Client: How does a nanobody hold on to a mostly helical surface where greasy side chains lie among charged and polar ones? My target is the DNA replication complex GINS protein PSF1, from Percomorphaceae.

Target: MFCEKAVELIRELHRMSDGQLPAFNEDGLRQVLQEMEALYEQNQSDVNEAKAAGRSELIPSIKLRHCCLLRNQRCITAYLYDRLLRIRALRWEYGSVLPANVRFHMNAEELQWFGQYKKSLACFMRSLGAGEGLDITQDMKPPKSLYIEVRCLKDHGEFEIDDGTVILLKKNSQHFLPRWKCEQLIRQGVLEHVVS

Starting nanobody: QVQLQESGGGLVQAGGSLRLSCTASGRTDGLNIMGWFRQAPGKDREFVAAIRLFFGFTDNAGSVKGRFTISRDNAKNTVYLQMNSLKPEDTAVYYCAASPRFPTKSESSYAYWGQGTQVTVSS

Consultant: It has to cover nonpolar surface without stranding polar groups away from water. All structures and binding effects here are computed, not measured. Numbering runs sequentially along each chain, with no antibody scheme. Each variant is compared with the parent sequence, the best design so far.

Client: In the binder's CDR3, Thr104 hydrogen-bonds to target Glu37, while Ser106 lies against target Tyr40 and bonds to Gln44. Would T104S+S106V tighten or loosen the grip?

Consultant: Tighten it, by prediction, so this becomes the parent sequence. Ser104 keeps the Glu37 bonds, and Val106 rests on Tyr40 and Glu41. Nonpolar contact may outweigh the hydrogen bonds lost to Gln44 and, from binder Ser108 and Ser109, to Tyr40. Neither mutation can be credited alone.

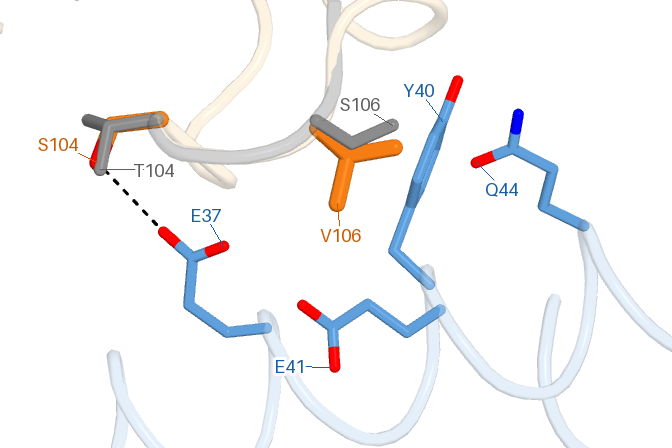
T104S+S106V near target Glu37, Tyr40, Glu41 and Gln44, with old side chains gray, new ones orange and target residues blue. These views use one predicted model apiece and draw its polar contacts as dashes; a bond that most other predictions lack is treated as absent in the text.

Client: CDR2's Phe54 grazes target Leu80 and Glu109; CDR3's Phe102 sits against Leu33, Met36, Gln73 and Ile76. Does F54I+F102L weaken or strengthen the association?

Consultant: It is predicted to weaken it greatly, leaving no reliable binding arrangement. I suspect leucine cannot fill the space occupied by the better-connected ring, Phe102.

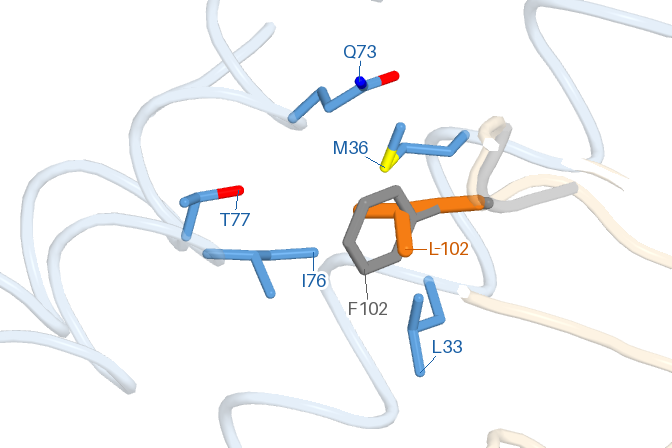
F102L overlaid on the parent's pose, near target Leu33, Met36 and Ile76.

Client: In CDR3, Pro103 touches target Glu37 and Tyr40, and Lys105 lies along Glu37 with a backbone hydrogen bond. Rate P103S+K105E for affinity.

Consultant: Strongly negative, most likely, with no dependable pose. Glutamate could repel Glu37, while serine gives up proline's rigidity and nonpolar surface.

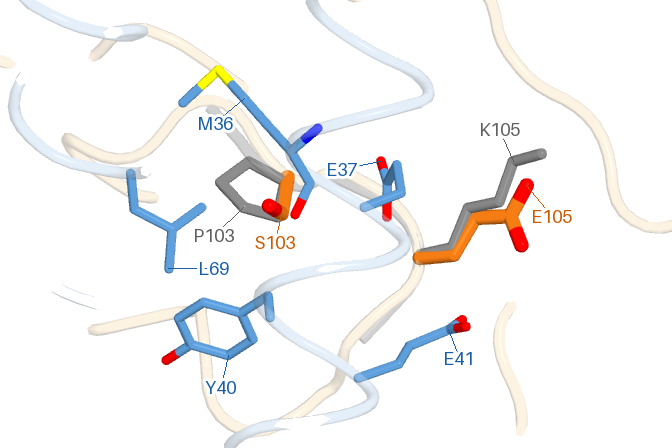
P103S+K105E overlaid on the parent's pose, near target Glu37 and Tyr40.

Client: The backbone of CDR2's Gly56 bonds to target Glu109, and Ser104 bonds to Glu37. Is binding preserved, improved or reduced following G56K+S104K?

Consultant: Sharply reduced, in the prediction, and the binder's placement becomes uncertain. Lysines near glutamates look attractive, but long side chains may not fit where such small ones sit.

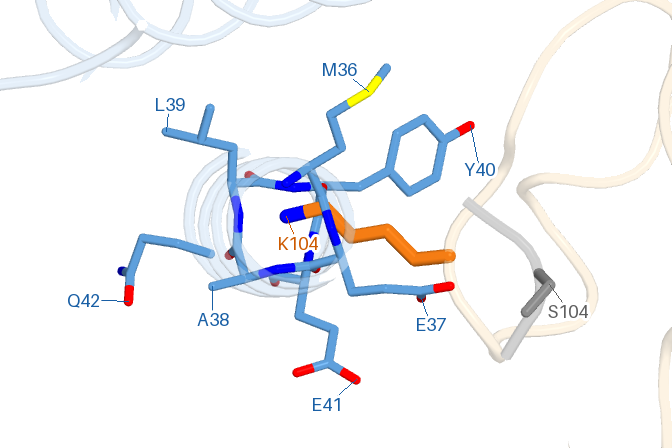
S104K overlaid on the parent's pose, near target Glu37, Tyr40 and Glu41.

Client: CDR3's Arg101 only brushes target Tyr40 and Gln73, while Pro103 meets Glu37 and Tyr40. Would R101T+P103L make the hold firmer or looser?

Consultant: Firmer, as modelled, and both mutations enter the parent sequence. Thr101 skims Gln73, and Leu103 settles against Met36 and Tyr40. That greasy contact may compensate for Ser104 losing its Glu37 bonds and Phe102 leaving Met36.

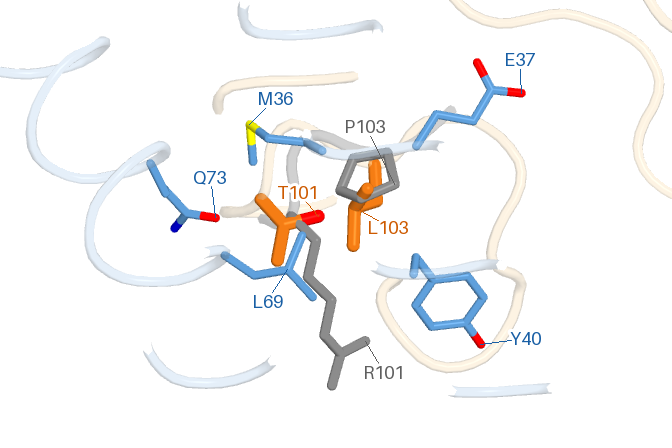
R101T+P103L near target Met36, Tyr40 and Gln73.

Client: CDR2's Phe57 covers target Glu26, Leu29, Arg30 and Leu33; Phe102 now touches Leu33, Gln73 and Ile76. Does F57Y+F102L strengthen or weaken the association?

Consultant: The expected association is far weaker, with no trustworthy pose. F102L is a repeat suspect, though tyrosine's hydroxyl could also be hard to accommodate.

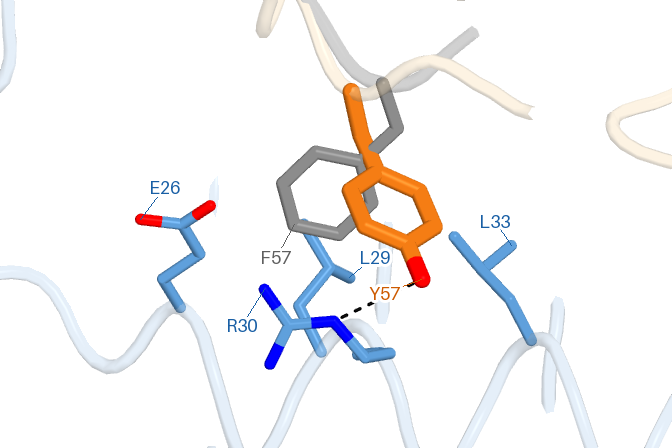
F57Y near target Glu26, Leu29, Arg30 and Leu33.

Client: Thr101 hardly reaches target Gln73, and Val106 leans on Tyr40. Is T101R+V106T positive, negative or null for affinity?

Consultant: Negative, most likely. Arg101 grazes Tyr40 and Gln73, Thr106 stays on Tyr40, and Ser104 regains its Glu37 bonds. Threonine resembles valine in shape, so its polarity may be the cost, unless the returning arginine is responsible.

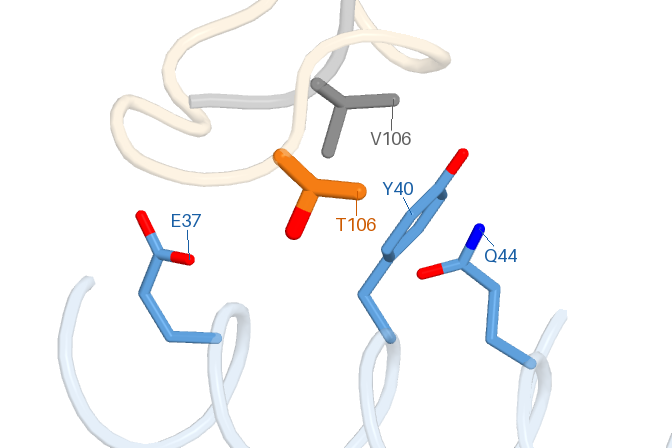
V106T near target Glu37, Tyr40 and Gln44.

Client: From those same contacts with Gln73 and Tyr40, does T101L+V106D preserve, improve or reduce binding?

Consultant: Predicted binding is reduced. Leu101 contacts Gln73, and Asp106 touches and hydrogen-bonds to Tyr40. Binder Phe54 gains contact with Leu80 and a backbone bond to Asn107, and Phe102 gains one to Gln73. These additions don't explain the decline; perhaps aspartate is costly to strip of water.

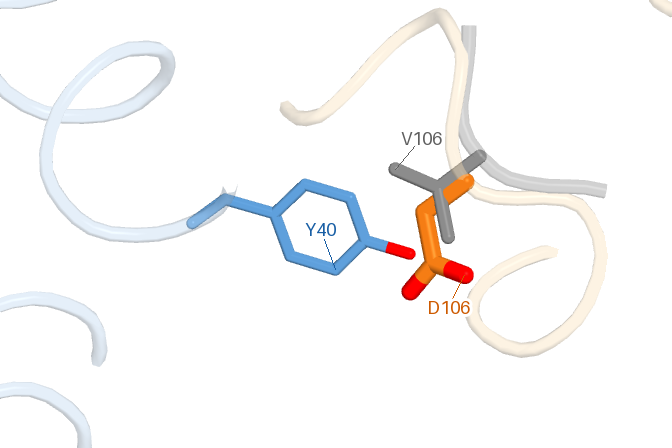
V106D beside target Tyr40.

Client: CDR2's Phe55 nestles among target Phe24, Leu29, Leu33 and Leu80, while Phe57 spans Glu26, Leu29, Arg30 and Leu33. Would F55I+F57W tighten or loosen the grip?

Consultant: Loosen it, computationally. Trp57 keeps the same partners, but Ile55 reaches only Leu29 and Leu80, and binder Gly56 loses its Glu109 bond. Isoleucine probably underfills this patch.

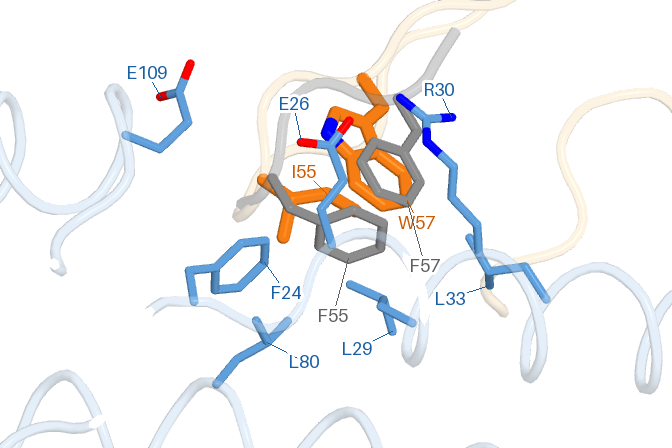
F55I+F57W near target Phe24, Leu29, Leu33 and Leu80.

Client: Phe54 lightly touches target Leu80, Asn107 and Glu109, next to Phe55 in its greasy patch. Is the association weaker or stronger with F54D+F55N?

Consultant: Much weaker, by prediction, with no settled placement. Small polar groups would cover the leucines poorly, and aspartate may repel Glu109.

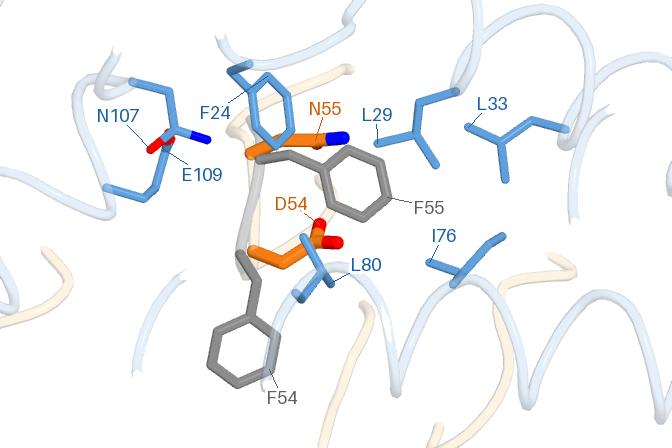
F54D+F55N overlaid on the parent's pose, near target Phe24, Leu80 and Glu109.

Client: CDR2's Arg52 lies on target Leu33, which Phe55 touches along with Phe24, Leu29 and Leu80. How does R52F+F55Y rate for affinity?

Consultant: Very negative, most likely. Phe52 stays on Leu33, but Tyr55 loses Leu33 and Leu80. Target Glu109 trades its bond with Gly56 for one with the binder's framework Asn74. The added hydroxyl may push the ring out of place.

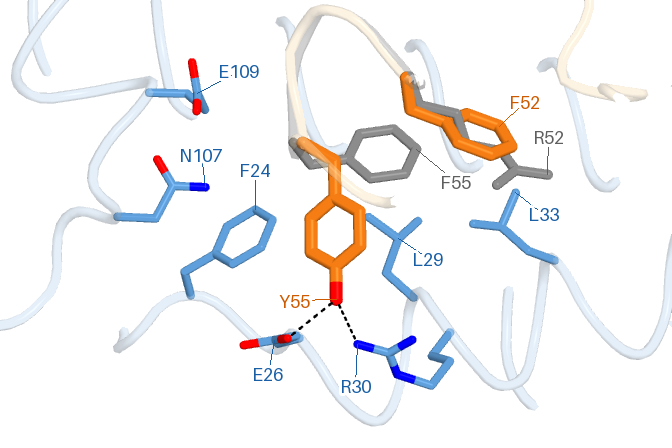
R52F+F55Y near target Phe24, Leu29, Leu33 and Glu109.

Client: Back to Phe57, on the target helix from Glu26 to Leu33, and Phe102, on Leu33, Gln73 and Ile76. Is binding preserved, improved or reduced following F57Y+F102M?

Consultant: Heavily reduced, the prediction says, and no convincing pose emerges. Flexible methionine may be a poor substitute for a flat ring, but F57Y is present again and could be the cause.

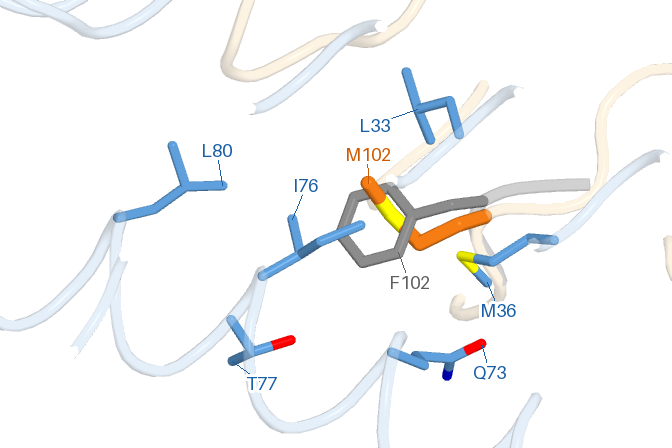
F102M overlaid on the parent's pose, near target Leu33, Met36 and Ile76.

Client: Phe54 skirts target Leu80, Asn107 and Glu109, and the backbone of CDR3's Pro100 bonds to Gln73. Would F54I+P100K loosen or tighten the hold?

Consultant: It is expected to loosen it. Ile54 meets Leu80, but Lys100 finds no lasting partner; proline may have been bracing the loop. A pose survives with F54I here, which adds to the suspicion on F102L in their earlier pairing.

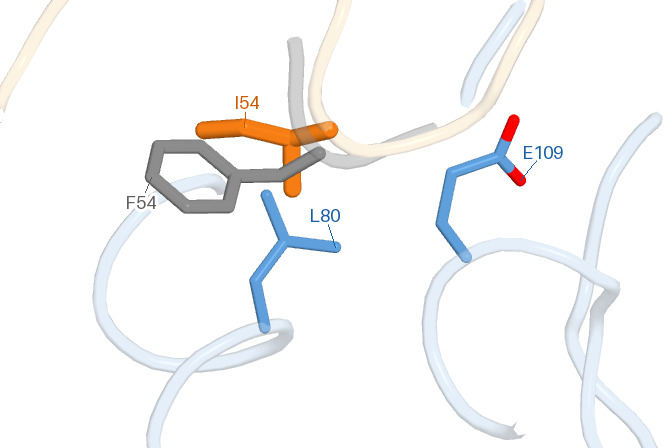
F54I near target Leu80 and Glu109.

Client: Phe54 has those same light contacts, and Lys105 now only grazes target Glu37. Does F54Y+K105E weaken or strengthen the association?

Consultant: It weakens the modelled association severely, leaving the pose unresolved. Both K105E variants behave this way, consistent with repulsion from Glu37, although neither isolates it.

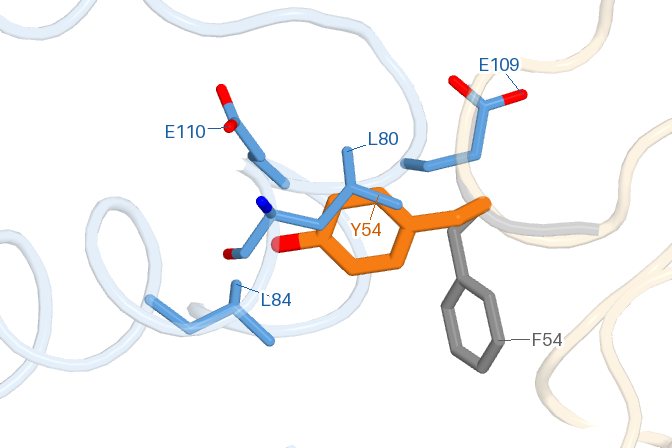
F54Y overlaid on the parent's pose, near target Leu80, Glu109 and Glu110.

Client: CDR2's Leu53 just reaches target Glu109, and Phe54 brushes Leu80, Asn107 and Glu109. Rate L53H+F54L for affinity.

Consultant: Negative, most likely. His53 remains marginal, while Leu54 rests on Leu80 and makes a backbone bond to Asn107. The contacts don't account for the loss.

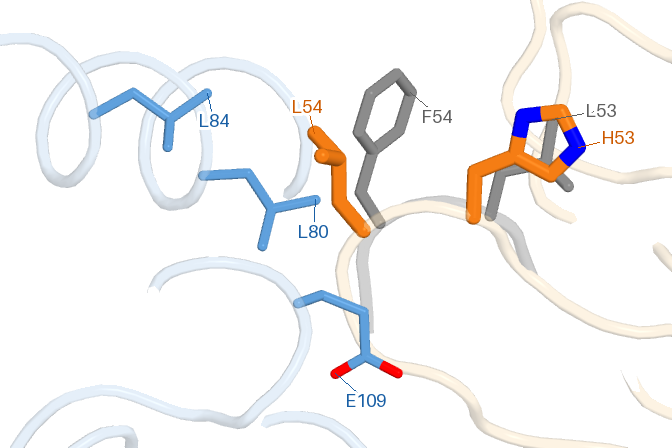
L53H+F54L near target Leu80, Leu84 and Glu109.

Client: Arg52 lies on target Leu33, without the Glu37 salt bridge it had at the start. Does R52Y preserve, improve or reduce binding?

Consultant: Predicted binding improves, and the mutation is kept. Tyr52 stays on Leu33, and binder Phe102 regains Met36. A ring probably suits leucine better than an unpaired charge does. That also casts suspicion on F55Y in the R52F variant, though phenylalanine lacks tyrosine's hydroxyl.

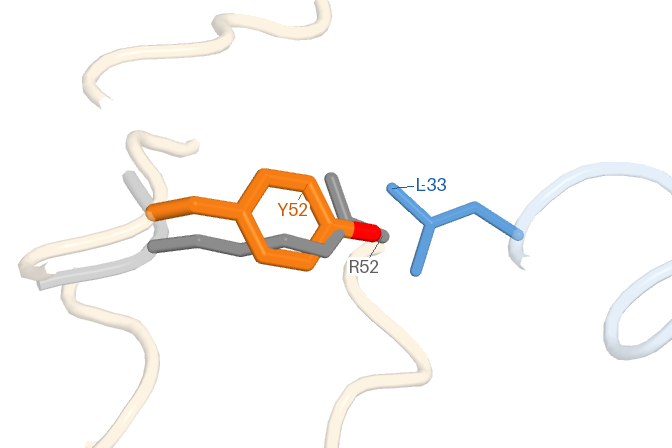
R52Y beside target Leu33.

Client: Which design comes out best overall?

Consultant: That last variant, carrying R52Y+R101T+P103L+T104S+S106V. Its interface is confidently modelled, and its predicted binding is far better than the starting nanobody's.

Final sequence: QVQLQESGGGLVQAGGSLRLSCTASGRTDGLNIMGWFRQAPGKDREFVAAIYLFFGFTDNAGSVKGRFTISRDNAKNTVYLQMNSLKPEDTAVYYCAASPTFLSKVESSYAYWGQGTQVTVSS

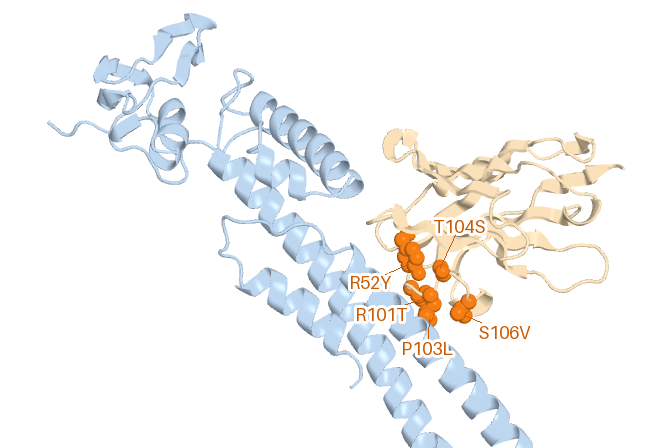
The final complex, with the target pale blue, the binder pale orange and side chains that differ from the start as orange spheres.

Client: So what does this target want from a binder?

Consultant: The predictions favor aromatic rings around target Leu33: tyrosine at binder position 52 and phenylalanines at 55, 57 and 102, together also covering Phe24, Leu29, Met36, Ile76 and Leu80. They favor nonpolar Leu103 and Val106 against target Tyr40. At the edges, binder Gly56 bonds to Glu109 through its backbone, and Lys105 forms a salt bridge with Glu37 in the final model.

They disfavor replacing those phenylalanines, even conservatively, putting acids at 105 or 106, and placing lysines at 56 and 104. Extra hydrogen bonds alone do not promise better predicted binding. Only R52Y appears by itself, so the other preferences are inferred from paired mutations.